Interviewer: The target is universal stress protein: MYKKIIVPVDLSATDKGEKILEKAKALLDPDGEIVLINVVEELPGYMAIDLPVDLIENAIKDAKAKLSDLKTKAGFKGSQEIRSGAPAREIIAAAEEHKADLIIIASHTPDFSNYFIGATADRVVRHAKCSVLVDR

The starting minibinder is: SKIEEIAKEIRILAKWIIFMYKRMRELKAENDEESKKKYKKIKKFAKKVVKRRKKKIKELEKLLKNQ

Predicted complex (target, then binder):
């Protein structure tokens, strides 16, 4: 059983997030917590400078609303956070910040935006300092 | 690899384009003076992102032809 589990989710596929959260709940200690995270991938730096503030604010607002809905549907003890940057880096950083003992990540998804997801999972497995469960 | 980096950027740009057009539709429906200003700023930025994505797609196609 695990005391602190990091669950990164793809907000375009919340049904998959629900399934991963059910696995996390089954592996969680009775007094353990889940940290539900979403990583907003940044535009290249030369474009990010000109990114309208309204878009940034609304991207964060949209992500927060979707994570809140997912937490309500799945029902777990823990927290939610939005991070921005490179997915593997931010997932590993979140695990260190929260002193997590498990990260659960998807191995791949079938949609075109994620048809080579192995790069994130591969980097997390290689560089995380805690256990990693790659969900198939 | 160079191909993987370009493909990743194309995917990231596509996600932002979809989000920008969704936001533009919301702002157009609101149709007040503040929403019109935001709409114009986002539309201008979206043109830059679309142009960049088109350039990256051409770059990827060229690399794939050379394989």

All structures and outcomes here are computed predictions, untested by experiment.

If we introduce I12N and F45W into the binder, should we expect it to improve?

Designer: No, expect a decline. Binder residue 12 moves from the target's Glu41 to Pro44. Trp45 keeps the phenylalanine's packing against target Asp50, Leu51 and Pro52 but loses Leu43 and Met47. The whole pose changes, and neither replacement can be blamed alone. The starting design remains the parent, the one we build on.

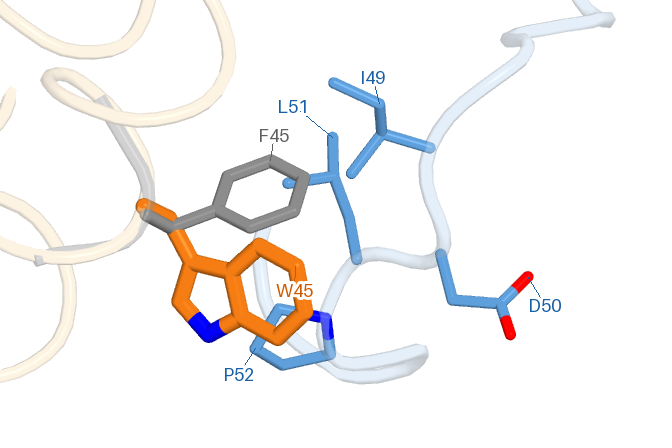
F45W near target Ile49 to Pro52, with the old binder laid onto the new pose, the old side chain gray, the new one orange and target residues blue. In every panel, a dashed line is a polar contact in that particular model; the text goes by what most predictions agree on, which may be fewer bonds.

Interviewer: What does R11Q do to affinity?

Designer: Predicted affinity holds steady, so the parent stays. Arg11 forms a salt bridge with target Glu41, whereas glutamine finds no lasting partner. Binder Glu9 also loses its hydrogen bond to target Tyr46. Neither link appears essential here.

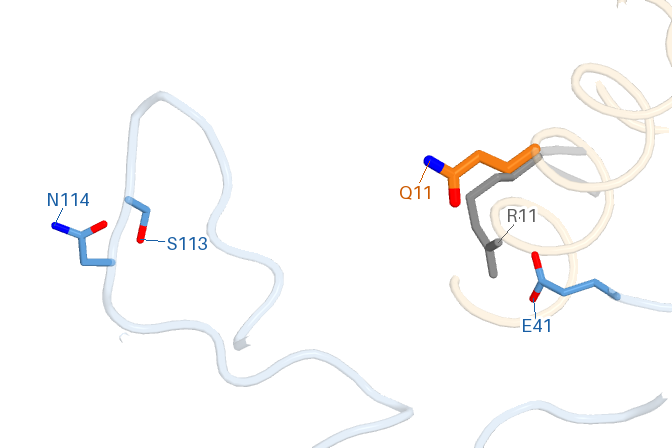
R11Q with target Glu41, Ser113 and Asn114.

Interviewer: Can you tell me whether L27Y improves affinity?

Designer: No, modelled affinity is steady, and we keep the parent. Leu27 only grazes target Asp54, while tyrosine hydrogen-bonds to target Asn58. An extra hydrogen bond need not pay, perhaps because both partners must give up water to form it.

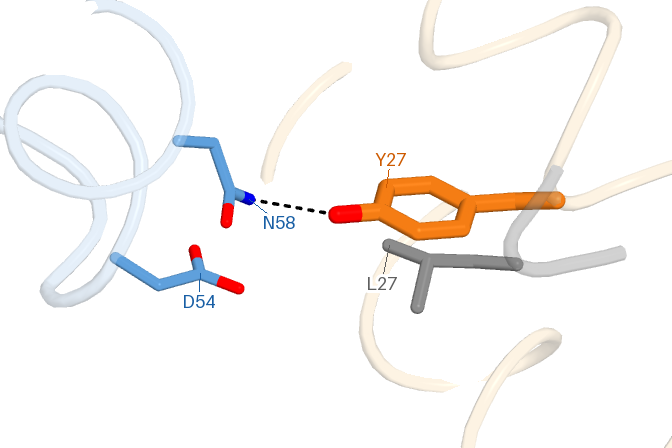
L27Y with target Asp54 and Asn58.

Interviewer: Is R23Y favourable or unfavourable for binding?

Designer: Favourable, by prediction, and this becomes the parent. Arg23, in the binder's first helix, makes a salt bridge with target Asp54 and rests against Leu55 and Asn58. Tyrosine still lies against Asn58 and hydrogen-bonds to both it and Asp54. A rigid ring with a hydroxyl may suit this polar stretch of target helix better than a flexible, charged chain.

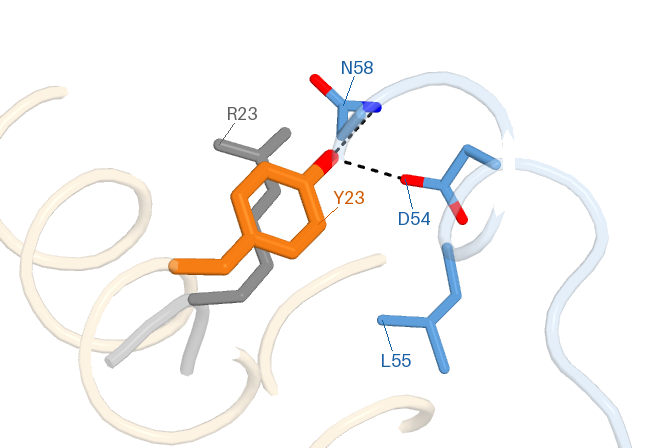
R23Y with target Asp54, Leu55 and Asn58.

Interviewer: Should we expect an improvement from E26Q?

Designer: No, expect no meaningful change. Neither side chain holds a contact with the target, which probably explains why removing the charge matters little. The parent stands.

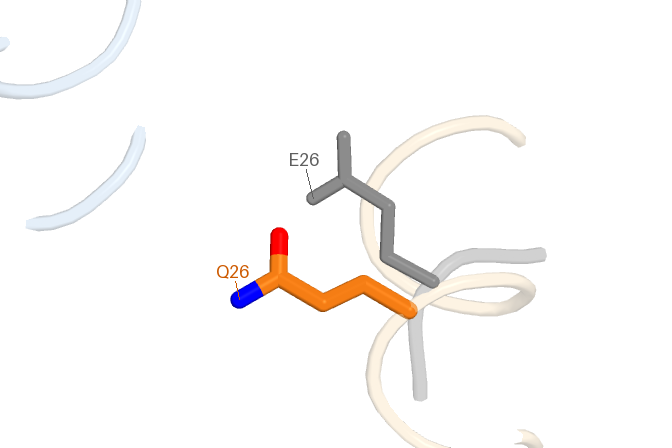
E26Q, with no target residue close enough to draw.

Interviewer: How does K41R affect affinity?

Designer: Not meaningfully, as computed. The binder's Lys41 just brushes target Pro52, while arginine forms a salt bridge with target Asp54. The added charge pair brings no evident benefit, so the parent is unchanged.

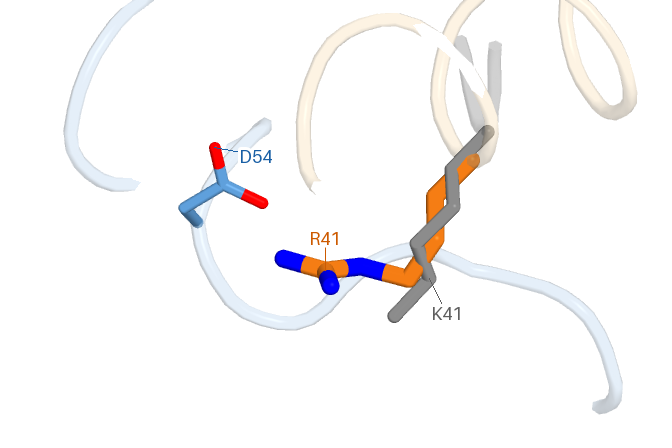
K41R with target Asp54.

Interviewer: Does R52M improve affinity?

Designer: Yes, predicted affinity improves. In the parent, Arg52 on the second helix packs against target Tyr46 and hydrogen-bonds to it. Methionine gives up that bond but touches both Tyr46 and Met47, and binder Lys56 also settles against Tyr46. This part of the target seems to prefer a nonpolar neighbour. The new parent carries R23Y and R52M.

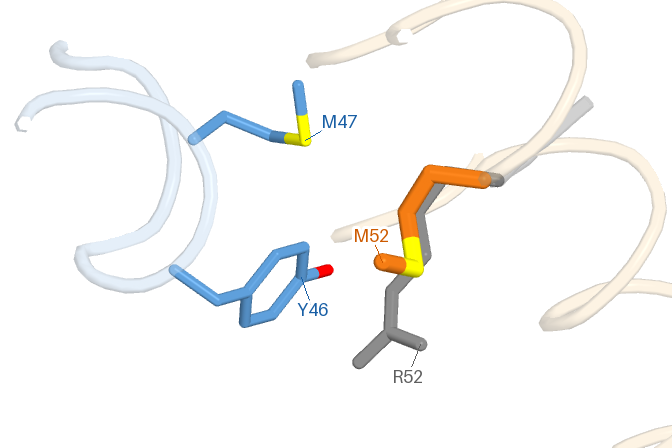
R52M with target Tyr46 and Met47.

Interviewer: Is a trial pairing A7I with F45I favourable or unfavourable?

Designer: Neither; it looks neutral in the model and is not kept. Binder position 7 has no stable contact either way. Phe45 spans target Leu43, Met47, Asp50, Leu51, Pro52 and Leu55, while isoleucine reaches only Pro52. New packing may compensate: binder Glu9 and Leu13 meet target Met47, and binder Trp16 meets target Leu51.

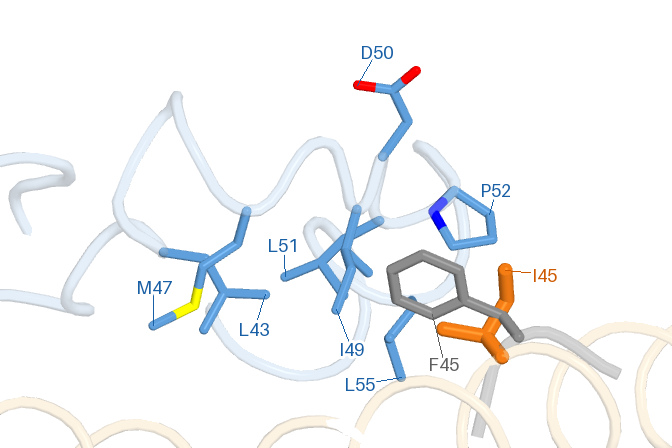
F45I with target residues including Leu43, Met47, Leu51 and Pro52.

Interviewer: If we introduce K8L and K48Y, should the binder improve?

Designer: No, expect much the same, so the parent stays. Leu8 skims target Glu41, where lysine had no steady partner. Binder position 48 trades a salt bridge with target Asp50 for packing against Met47, while binder Lys56 leaves target Tyr46. Gains and losses may cancel.

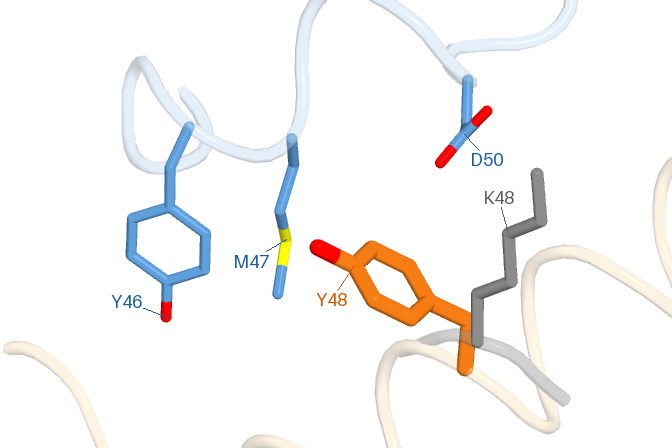
K48Y with target Tyr46, Met47 and Asp50.

Interviewer: What do K8L and K15N together do to affinity?

Designer: Nothing meaningful is predicted, and neither is kept. Leu8 again skims target Glu41. The parent's Lys15 has only a glancing contact with target Asp10 and Glu41, which asparagine loses. Binder Tyr23 also loses its hydrogen bonds, so those alone may not explain the tyrosine's benefit.

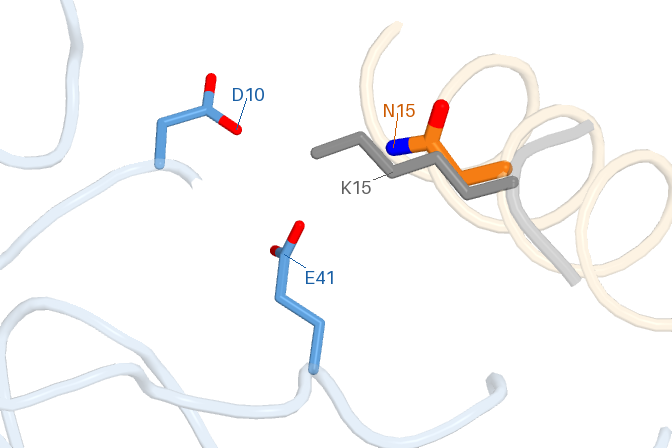
K15N with target Asp10 and Glu41.

Interviewer: Does E26Q improve affinity now that the parent carries Met52?

Designer: No, computed affinity is steady again. Position 26 remains out of contact, and although binder Val49 slips off target Met47, the effect appears negligible. Glu26 stays.

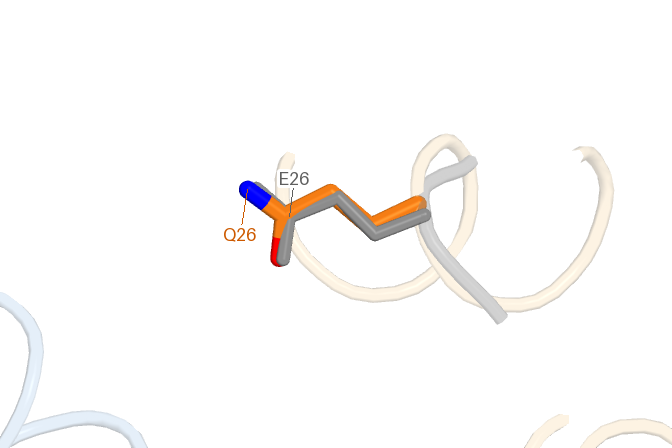
E26Q, with no target residue near enough to show.

Interviewer: Is F45L favourable or unfavourable?

Designer: Neither; it is predicted to be neutral, so Phe45 stays. Like isoleucine, leucine keeps only target Pro52 from the ring's broad footprint. Again binder Glu9 and Leu13 pick up target Met47, and binder Trp16 picks up target Leu51, which suggests the same compensation.

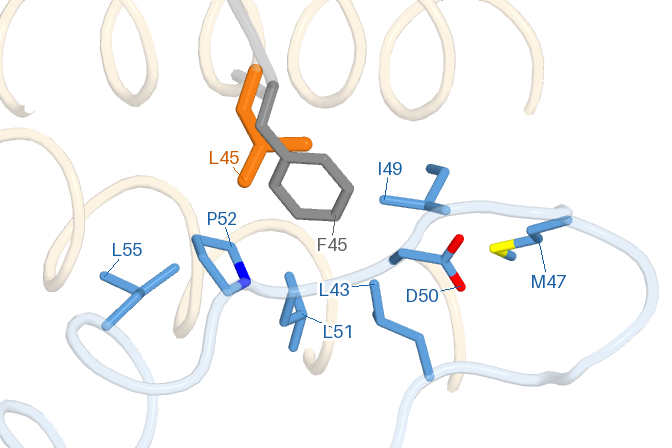
F45L with target residues including Leu43, Met47, Pro52 and Leu55.

Interviewer: Should we expect F45M to improve the binder?

Designer: No, expect a decline, and the parent stands. Methionine retains target Met47, Leu51 and Pro52 but loses Leu43, Asp50 and Leu55. It keeps more than leucine does, so its own contacts don't explain the result. Its flexibility, or the absence of new packing elsewhere, may matter.

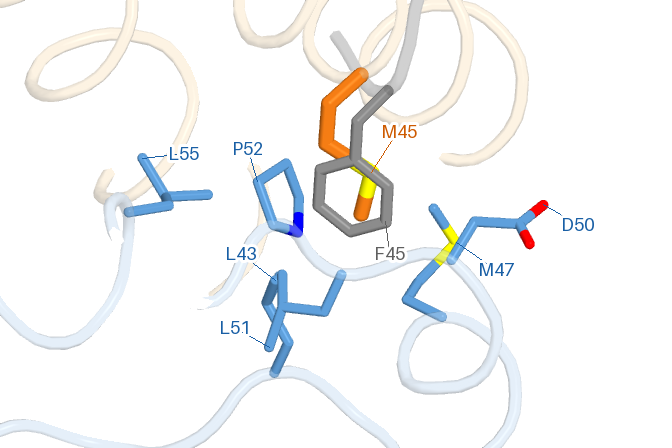
F45M with target residues including Met47, Leu51 and Pro52.

Interviewer: What do F19W and K38R do to affinity?

Designer: Modelled affinity holds steady, and the pair is set aside. Trp19 keeps the phenylalanine's packing against target Leu55, Asn58, Ala59 and Asp62, adding a hydrogen bond to Asp62. Arg38 turns packing against target Asp54 into a salt bridge. Possibly offsetting this, binder Lys22 loses its bridge to Asp62, binder Glu26 sits near that like charge, and binder Tyr23 loses its bond to Asp54.

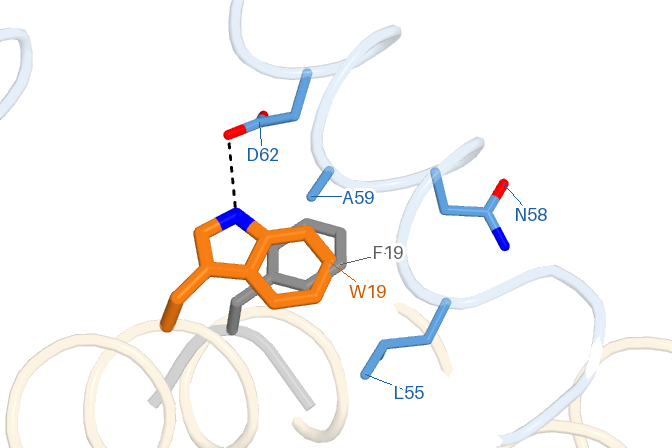
F19W with target Leu55, Asn58, Ala59 and Asp62.

Interviewer: Can you tell me whether E9F with I12V improves affinity?

Designer: No, predicted affinity drops, so we keep the parent. Glu9 lies against target Pro44 and Tyr46 and hydrogen-bonds to the latter, whereas phenylalanine keeps only Pro44. Val12 touches target Glu41 as isoleucine does. Binder Arg11 also loses its bridge to Glu41, and binder Phe45 loses target Met47. This trial cannot separate the two replacements.

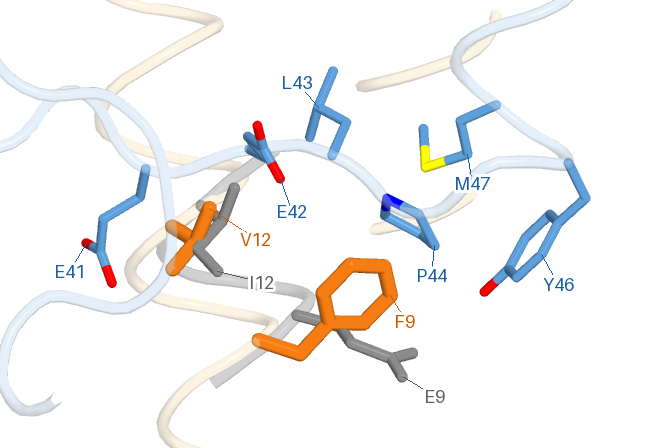
E9F and I12V with target residues including Glu41, Pro44 and Tyr46.

Interviewer: Is E9D with K41R favourable or unfavourable for binding?

Designer: Favourable in the prediction, and both are carried forward. Asp9 keeps glutamate's packing against target Pro44 and Tyr46 and its hydrogen bond to Tyr46. Arg41, like lysine, only brushes target Pro52, and now Asp54 too. K41R alone is neutral on an earlier parent, which points toward E9D without proving it. A shorter acid might hold the same contacts with less loss of freedom, but the contacts themselves show no clear cause.

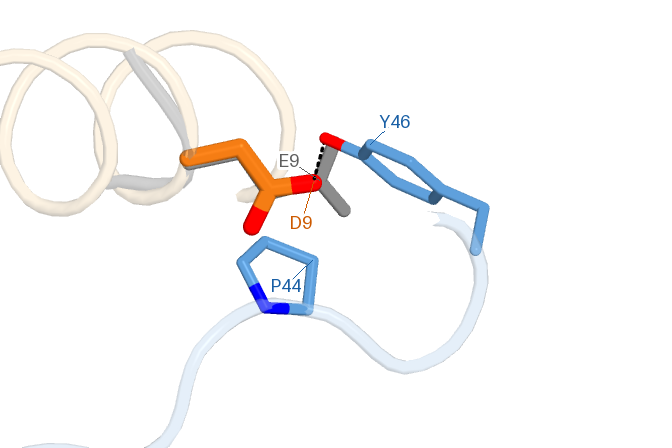
E9D with target Pro44 and Tyr46.

Interviewer: Which design is best overall?

Designer: The one carrying E9D, R23Y, K41R and R52M. It is predicted to be far better than the start, with a confidently modelled interface.

Its sequence is: SKIEEIAKDIRILAKWIIFMYKYMRELKAENDEESKKKYKRIKKFAKKVVKMRKKKIKELEKLLKNQ

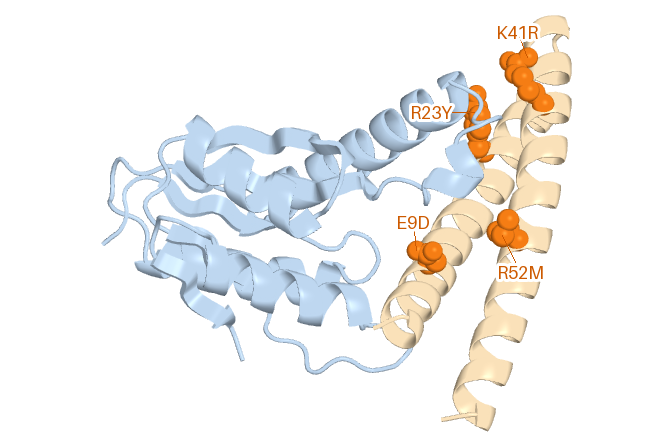
The final complex, with the target pale blue, the binder pale orange and side chains that differ from the start as orange spheres.

Interviewer: What does this target want from a binder?

Designer: The predictions favor a nonpolar core with polar edges. Binder Trp16, Phe19, Met20, Ile42 and Phe45 gather around target Leu55, and Trp16 also hydrogen-bonds to the backbone of target Glu41. Of these, only positions 19 and 45 are varied, so the others' importance is inferred from contacts.

Around that core, they favor tyrosine at binder position 23 facing target Asp54 and Asn58, methionine at 52 against target Tyr46 and Met47, and probably a short acid at 9 beside target Pro44 and Tyr46. Position 45 suits phenylalanine and tolerates leucine or, apparently, isoleucine.

They disfavor methionine at 45, I12N with F45W, and E9F with I12V. Adding or removing salt bridges at the edge changes predicted binding little, so a new contact is best judged alongside what shifts elsewhere.